User: The target is a BON domain-containing protein from Enterobacteriaceae: HADRHDSNEPVTDTWITTKVKADLLASSNVPGTEIKVETVNGVVSLSGTVASQAEKDKAVTTAKGIKGVTRVDAAALKVSAAAKR

The starting antibody Fv, numbered sequentially along each chain, is: VH: QVQLPESGPRLVKPSETLSLTCSVSGESIGSSIFFWTWIRQHPGKGLEWIGNIFHSGSTFYSPSLKTRLTISIDTSKNQFYLRLNSATAADTAVYYCARRDFDGSGDDGLGTYITVWGQGTTVTVSS VL: DIVMTQSPLSLPVTPGEPASISCRSSQSLLDSSRSSDMDWYLQKPGQSPQLLIYLASNRASGVPDRFSGSGSGTYFTLKISRVEAEDVGVYYCMQNSMRSSTFGQGTKVEIK

Here is the predicted structure of the unmutated complex.
């Protein structure tokens, strides 16, 4: 398994942001792609809108699983049925 | 430098399966920060997205092709594949494989864009 | 399905003059976290497409600064401040929403 953080690539805030974005997009349980992802010193901030609490929980769990992530802050990630529009 | 040559039969008979391989070099297809796509271009017409595949095997297909379409990936061979069943003359096109990237800056949600394209391979569906 | 409509479809140009291409989406590409997930590609004669502009306004690496993108929501513009002979080819906009993509019809730019 070639993970981006193996061997030759440093785990940076940019790498973490990219990895979180890729994993969220690959998940069929996070539709709508209205999530903004920012990483500062290993802290991932998720903001925007998802359609359900289950989607919010999945987004948080996904981000927490990424190498180099020390904390996930999703206070600005809102749940609204309109996000699916 | 990443390269994405497409290969496969250049002539396909109607009703048979169109099958193509994208061989990725210069990078591991098992990378979890990119994903892979097939795009085609009919003679004298524009580009049409076919579908995407992630290293995990997750796929997203164009609705117009979904019922005939299978995209698959083999990370051990560093290849991903296109199969389009029940080919017709309307499937005659240049087929491209490509790599899709994310922006790491954090200002732009889950947007993606295509940074690397294959050279394209022409497939003709004809009796 | 999101339909992307380009205008014009054919654009004859004189080198040294400005050029502008527009792209409209049938649905807003705007979301609360970003302006638009829309790209511009150029396919030069006999070549594969190449990225010019991503996320509506960001110039890809190696793309000359005479190319600029703008717009949000449903209306987007690619501008070339001074057309050069090497800029001929077909320009495509592309949107990416809901893990799918739709191209515009293409705008053929050629020297008149």
């Amino acid at each position: 398994h070639a993970d981006r953080h193996d061997s030759n690539e440093p785990v940076t805030d940019t790498w973490i942001t990219t990895k979180v974005k890729a994993d969220l997009l690959a998940s069929s349980n996070v539709p709508g792609t209205e999530i903004k992802v920012e990483t500062v010193n290993g802290v991932v901030s998720l903001s925007g809108t998802v359609a359900s609490q289950a989607e919010k929980d999945k987004a948080v769990t996904t981000a927490k699983g990424i190498k180099g992530v020390t904390r996930v802050d999703a206070a600005a990630l809102k749940v609204s049925a309109a996000a699916k529009r | 430098q990443v390269q994405l040559p497409e290969s496969g039969p250049r002539l396909v008979k109607p009703s048979e399966t169109l099958s193509l391989t994208c061989s990725v070099s210069g990078e591991s297809i098992g990378s979890s920060i990119f994903f892979w796509t097939w795009i085609r271009q009919h003679p004298g017409k524009g580009l049409e997205w076919i579908g995407n595949i992630f290293h995990s095997g997750s796929t997203f297909y164009s609705p117009s092709l979904k019922t005939r379409l299978t995209i698959s990936i083999d990370t051990s061979k560093n290849q991903f594949y296109l199969r389009l069943n029940s080919a017709t003359a309307a499937d005659t096109a240049v087929y491209y494989c490509a790599r899709r990237d994310f922006d790491g800056s954090g200002d732009d949600g889950l947007g993606t864009y295509i940074t690397v394209w294959g050279q394209g391979t022409t497939v003709t569906v004809s009796s | 399905d999101i339909v992307m409509t380009q205008s014009p479809l054919s654009l004859p140009v004189t080198p040294g003059e400005p050029a502008s291409i527009s792209c409209r989406s049938s649905q807003s590409l705007l979301d609360s976290s970003r302006s638009s997930d829309m790209d511009w590609y150029l396919q030069k004669p006999g070549q594969s497409p190449q990225l010019l502009i991503y996320l509506a306004s960001n110039r890809a690496s190696g793309v000359p600064d005479r190319f600029s993108g703008s717009g949000s929501g449903t209306y987007f513009t690619l501008k070339i401040s001074r057309v050069e002979a090497e800029d001929v080819g077909v320009y495509y906009c592309m949107q990416n929403s809901m893990r799918s993509s739709t191209f515009g019809q293409g705008t053929k730019v050629e020297i008149k």

Advisor: All structures and binding outcomes discussed here are computed predictions, not measurements.

User: The first design combines heavy S31D, heavy G106S and light S33Y. Heavy S31 has no stable contact, heavy G106 grazes the target around E38, and light S33 rests on target K36. What happens?

Advisor: Predicted binding is about unchanged, so the start remains the working design. Heavy D31 meets target R4, heavy S106 meets target E38, and light Y33 lies against target I35, K36 and S47, hydrogen bonding to the backbone of the latter two. These added contacts bring no evident gain.

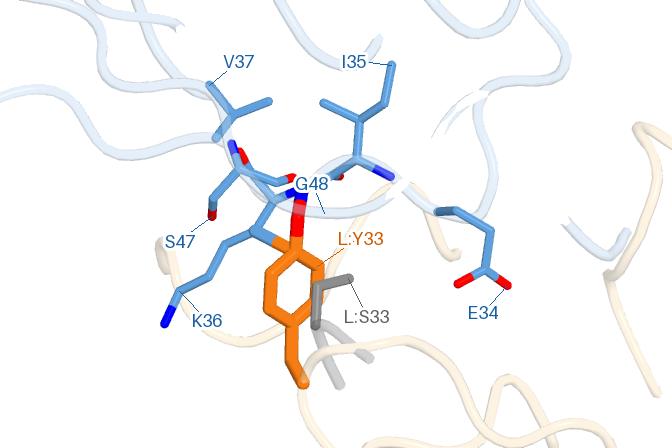
Light S33Y is shown near target I35, K36 and S47, with the old side chain gray, the new one orange and target residues blue. Throughout, dashed lines are the polar contacts of just the one model drawn; some don't hold up in repeat predictions, and the text doesn't count them.

User: What about heavy I33V with heavy D108N? The isoleucine sits against target T18 and K19, and the aspartate forms a salt bridge with target K21.

Advisor: This is expected to be a stronger binder and becomes the working design. Heavy V33 keeps those contacts and adds target W15. The salt bridge goes, but heavy N108 and S105 make backbone hydrogen bonds to target K21. Neutral partners may serve that lysine well enough, though neither edit is isolated.

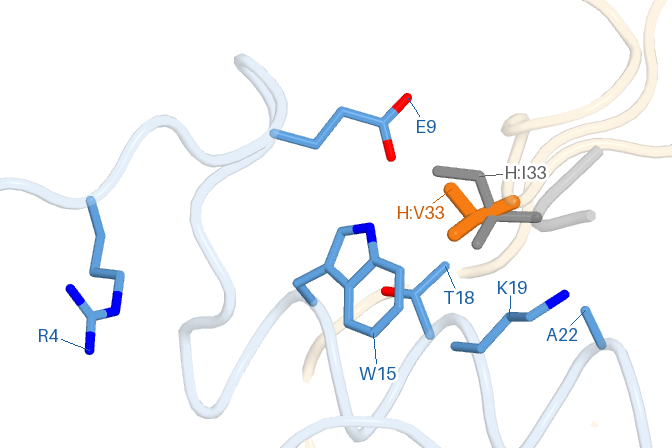
Heavy I33V is shown beside target W15, T18 and K19.

User: Next come heavy S58G and G109S. The serine brushes target A26, and the glycine makes a backbone hydrogen bond to target K21.

Advisor: A much weaker binder is expected, so neither is kept. The complex cannot be modelled reliably, leaving no contacts to explain the drop.

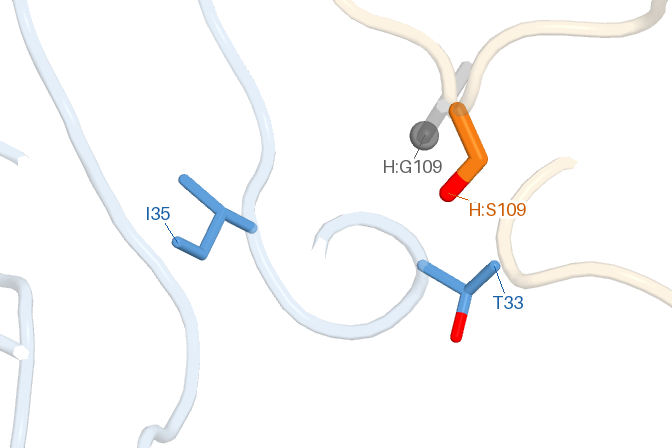
Heavy G109S is shown near target T33 and I35.

User: And heavy F54I with heavy D107P? The phenylalanine covers target L25 and A26, while the aspartate just reaches target K36.

Advisor: This pair is expected to bind far more weakly and is dropped. No dependable binding arrangement emerges, so either edit could be responsible.

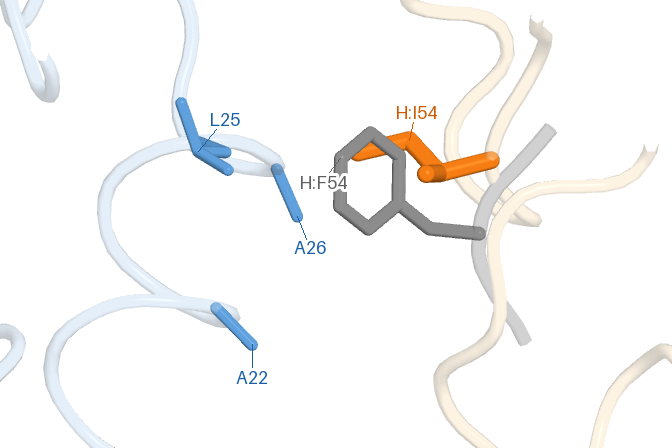
Heavy F54I is shown with target A22, L25 and A26.

User: Heavy S32 lightly touches target K19, and light R34 has no lasting contact. What do heavy S32G and light R34G do?

Advisor: They yield a predicted stronger binder, and both join the working design. Heavy G32 makes a backbone hydrogen bond to target K19, while light G34 stays unengaged. Heavy F35 gains target A26, and heavy F54 trades target L25 for A22. Glycine's flexibility may let the heavy loop settle against the helix, but the light edit could also contribute.

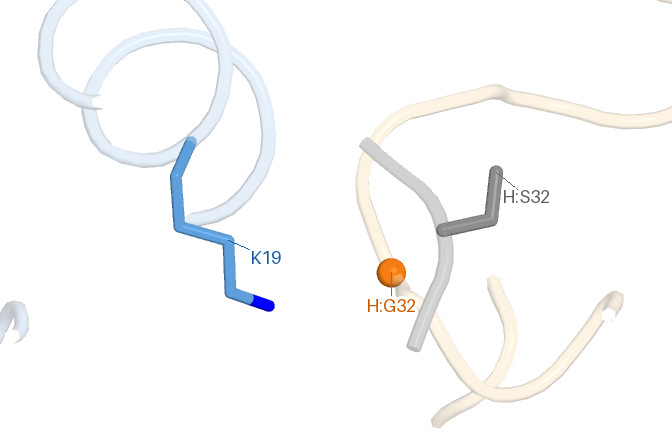
Heavy S32G is shown next to target K19.

User: How about heavy G32Q and G104Y? The first glycine holds that bond to target K19, and the second skims target T14, T17 and T18.

Advisor: The result is expected to be a much weaker binder, so both glycines stay. Its placement is uncertain, though larger side chains might crowd the helix.

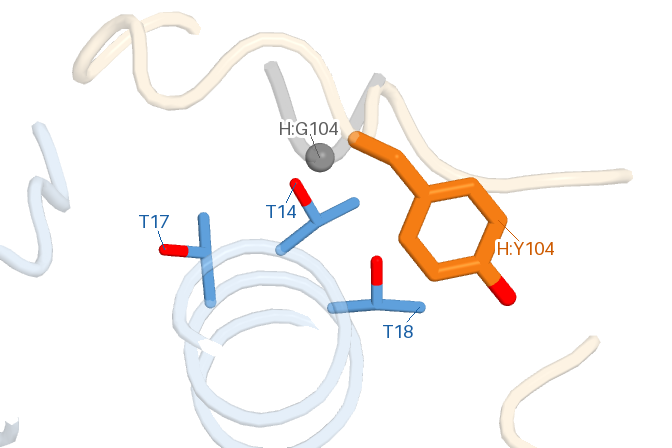
Heavy G104Y is laid onto the earlier design's pose beside target T14, T17 and T18.

User: Now take heavy F34Y, heavy D107P and light M38L. Only the aspartate has steady contacts, forming a salt bridge with target K36 while lying against the like-charged target E38.

Advisor: A stronger binder is expected, and all three carry forward. Heavy P107 rests on target K36 and E38, while the other two still lack steady contacts. Proline may relieve repulsion and stiffen the loop, although its share of the gain is unknown. Its tolerance here casts suspicion on its earlier partner, heavy F54I.

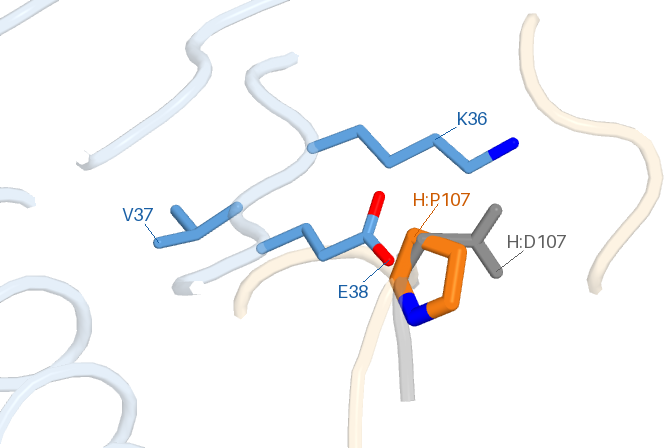
Heavy D107P is shown against target K36, V37 and E38.

User: What of heavy F54I, F102V and T115D? Heavy F54 now contacts target A22, D23 and A26, heavy F102 spans target T18, K21, A22 and L25, and heavy T115 has no stable contact.

Advisor: Predicted binding is far weaker, and the working design stands. There is no trustworthy pose, but losing both rings plausibly strips packing from the helix.

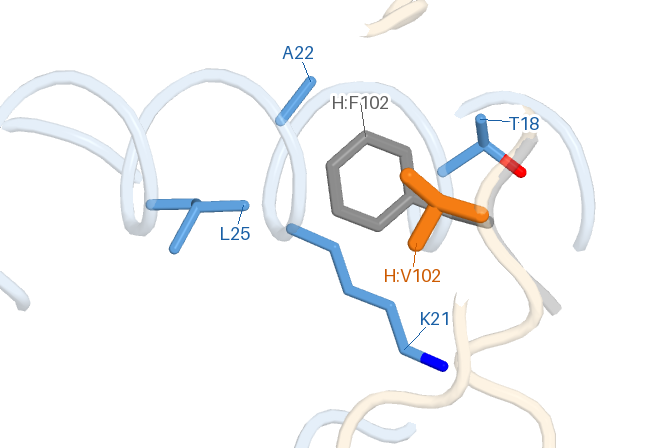
Heavy F102V is overlaid on the earlier design's pose with target T18, K21, A22 and L25.

User: Suppose heavy F102V, replacing that same ring, comes with heavy H55D, whose histidine grazes target K19.

Advisor: This is expected to be a much weaker binder and is set aside. Heavy D55 forms a salt bridge with target K19, but heavy V102 keeps only target T18 and A22. The binder shifts, and heavy G32 and D103 lose their backbone bonds to the target. Valine may be too short to replace the ring.

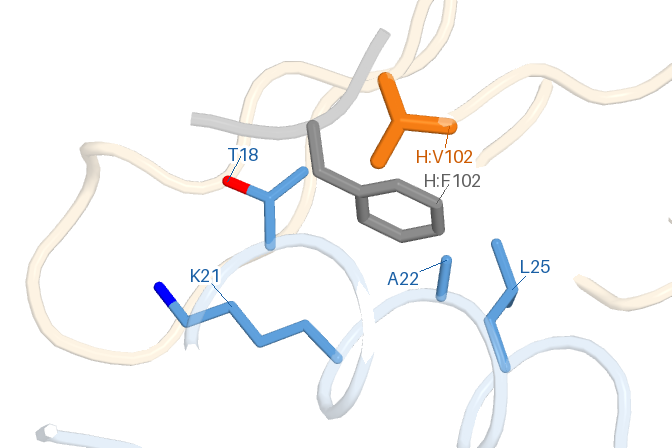
Heavy F102V is shown facing target T18, K21, A22 and L25.

User: Consider heavy H55D, heavy G109S and light R99K. The histidine brushes target K19, the glycine bonds to target K21, and the arginine lies along target L25, S28 and N29, hydrogen bonding to S28.

Advisor: Much weaker binding is predicted, so none is retained. In a shifted pose, heavy D55 pairs with target K19 and heavy S109 keeps the backbone bond, but light K99 only skims target P31. Lysine probably cannot reproduce the contacts of arginine's broad, flat tip, though the edits are not separated.

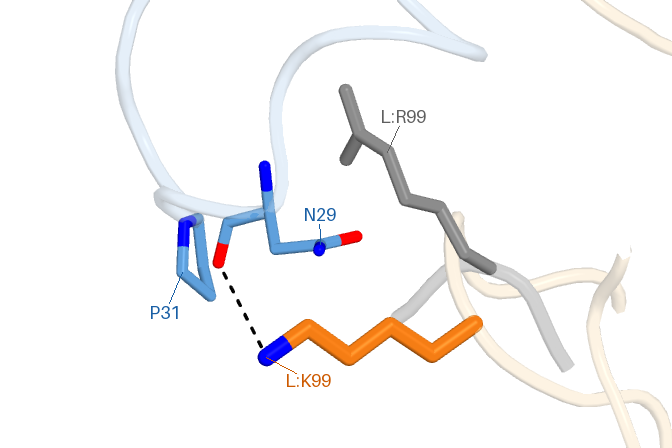
Light R99K is shown near target N29 and P31, with the old binder laid onto the new pose.

User: What if heavy F54I and G109S are paired, changing the ring on target A22, D23 and A26 and the glycine bonded to target K21?

Advisor: The expectation is a far weaker binder, and neither is adopted. Heavy I54 holds only target A26, and heavy S109 loses the hydrogen bond. Branched isoleucine seems to cover the helix poorly, and serine may disturb its own loop.

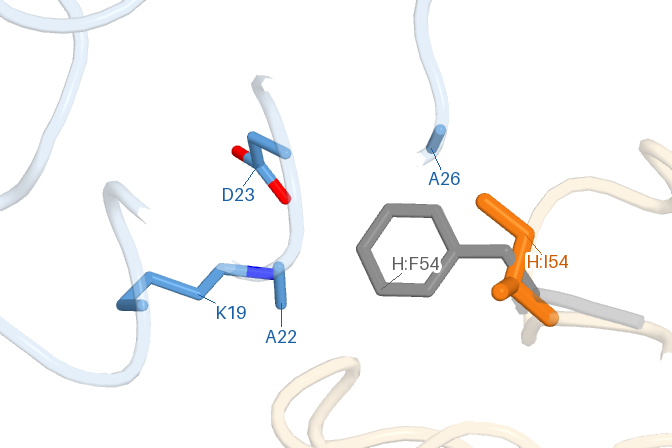
Heavy F54I is shown beside target K19, A22, D23 and A26.

User: And heavy F54I, H55D and T115D together? These replace that ring, the histidine near target K19 and a threonine without steady contact.

Advisor: That design is expected to bind much more weakly and is discarded. The pose moves, heavy I54 scarcely reaches the helix, and heavy G32 loses its bond to target K19. Heavy D55 forms a salt bridge with that lysine, apparently without making up for the lost fit.

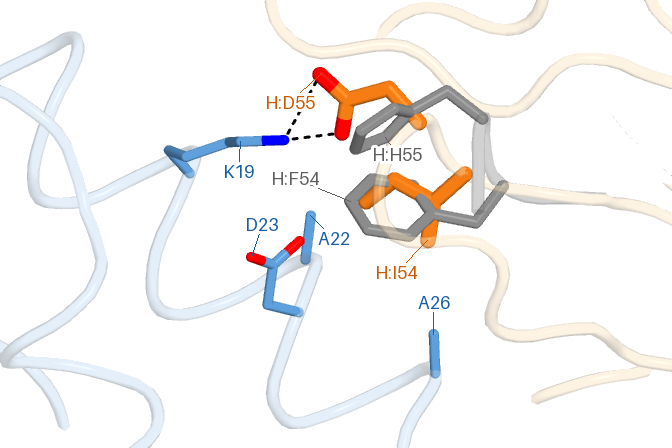
Heavy F54I and H55D are shown with target K19, A22, D23 and A26.

User: Heavy G30 has no stable contact, and heavy G104 skims target T14, T17 and T18. How do heavy G30T and G104D fare?

Advisor: They give a much weaker binder in the prediction, so the glycines remain. The modelled complex is too uncertain to show why.

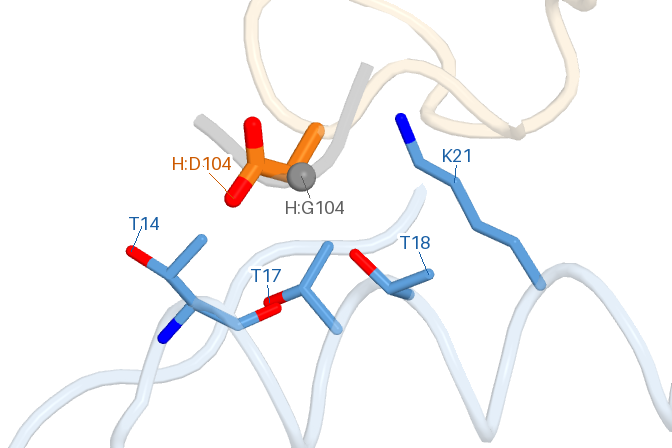
Heavy G104D is placed on the earlier design's pose near target T14, T17, T18 and K21.

User: What if heavy G104D, at the glycine beside those threonines, accompanies light L30V, whose leucine has no steady contact?

Advisor: Binding is expected to be far weaker, leaving the working design unchanged. Heavy D104 presses on target T14, and light V30 stays unengaged. Hydrogen bonds from heavy G32 to target K19 and light S32 to target E34 disappear, suggesting that accommodating the edits costs contacts elsewhere.

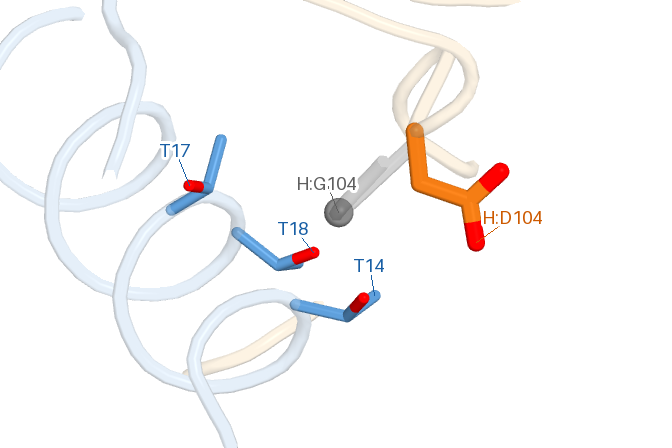
Heavy G104D is shown by target T14, T17 and T18.

User: Next are heavy E27L, F35W and D103Y. The glutamate has no lasting contact, the phenylalanine covers target L25 and A26, and the aspartate makes a backbone hydrogen bond to target K21.

Advisor: This is expected to be a much weaker binder and is not kept. Heavy W35 adds a hydrogen bond to the target A22 backbone, and heavy Y103 keeps its bond. However, the pose shifts, separating heavy P107 from target E38 and breaking the backbone pairing of heavy N108 with target V37. Added bulk may lever that loop off the strand.

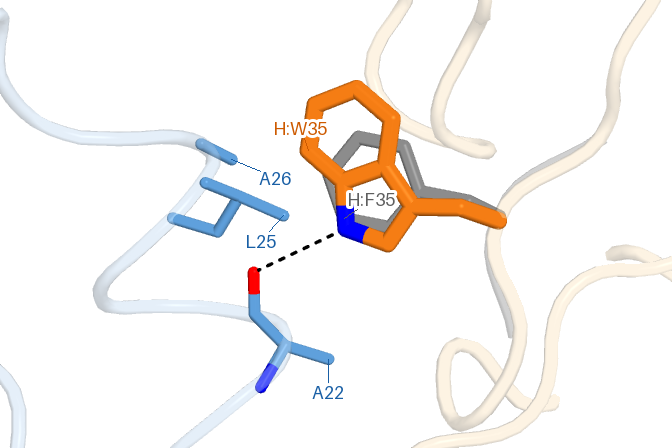
Heavy F35W is shown against target A22, L25 and A26.

User: What about heavy G104D with heavy G111A? The first glycine borders target T14, T17 and T18, while the second has no stable contact.

Advisor: A far weaker binder is predicted, and both edits are dropped. Heavy D104 gains a salt bridge with target K21, yet heavy G32 loses its bond to target K19, and heavy F35 and F102 lose some helix contact. Close fit may matter more here than charge pairing.

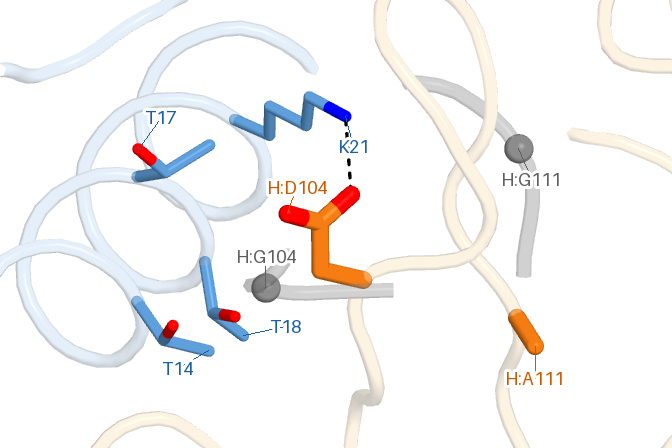
Heavy G104D and G111A are shown with target T14, T17, T18 and K21.

User: How about heavy S28R, heavy G104L and light D31P? The serine lacks steady contact, the glycine borders the same threonines, and the aspartate grazes target E34.

Advisor: Expected binding is much weaker, so the working design holds. Heavy L104 lies against target T17 and T18, but the binder moves and heavy F35 loses target L25 and A26. Aromatic, acidic and aliphatic replacements all accompany large losses, suggesting heavy position 104 suits glycine, although none appears alone.

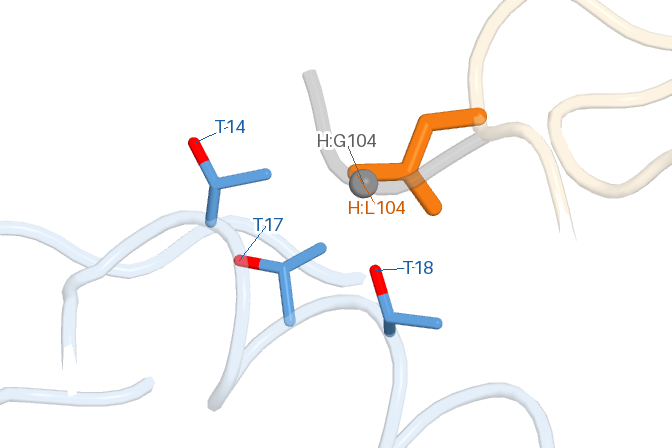
Heavy G104L is shown beside target T14, T17 and T18.

User: And heavy F54I with heavy T115D, replacing the ring on target A22, D23 and A26 and the unengaged threonine?

Advisor: This is expected to be a far weaker binder, and neither edit is kept. No reliable pose is available, but every design containing heavy F54I fares poorly, which points toward the lost ring.

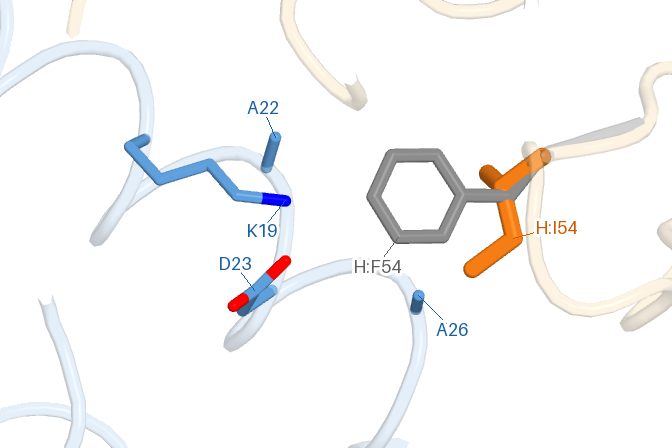
Heavy F54I is superimposed on the earlier design's pose near target K19, A22, D23 and A26.

User: Which design is best overall?

Advisor: It carries heavy S32G, I33V, F34Y, D107P and D108N with light R34G and M38L. It is expected to be a much stronger binder than the start, with moderate confidence in its modelled interface.

Its sequence is: VH: QVQLPESGPRLVKPSETLSLTCSVSGESIGSGVYFWTWIRQHPGKGLEWIGNIFHSGSTFYSPSLKTRLTISIDTSKNQFYLRLNSATAADTAVYYCARRDFDGSGPNGLGTYITVWGQGTTVTVSS VL: DIVMTQSPLSLPVTPGEPASISCRSSQSLLDSSGSSDLDWYLQKPGQSPQLLIYLASNRASGVPDRFSGSGSGTYFTLKISRVEAEDVGVYYCMQNSMRSSTFGQGTKVEIK

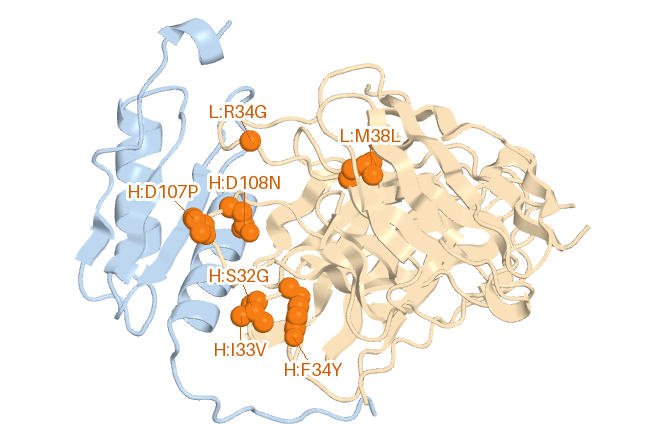
The final complex is shown with the target pale blue, the binder pale orange and side chains that differ from the start as orange spheres.

User: What does this target want from a binder?

Advisor: The predictions favor hydrophobic cover on the target helix from T18 to A26, supplied by heavy F35, F54, F60 and F102 with heavy V33 and L110. They favor hydrogen bonds, largely through backbone, from heavy G32 to target K19 and from heavy D103, N108 and G109 to target K21. Uncharged heavy P107 suits the strand at target K36 and E38, light S32 bonds to target E34, and light R99 reaches the loop at target S28 and N29.

Because edits come in groups, individual preferences are inferences. The predictions disfavor swapping heavy F54 or F102 for smaller branched residues, adding side chains at heavy G104 or G109, and gaining a salt bridge at the expense of existing packing and backbone bonds.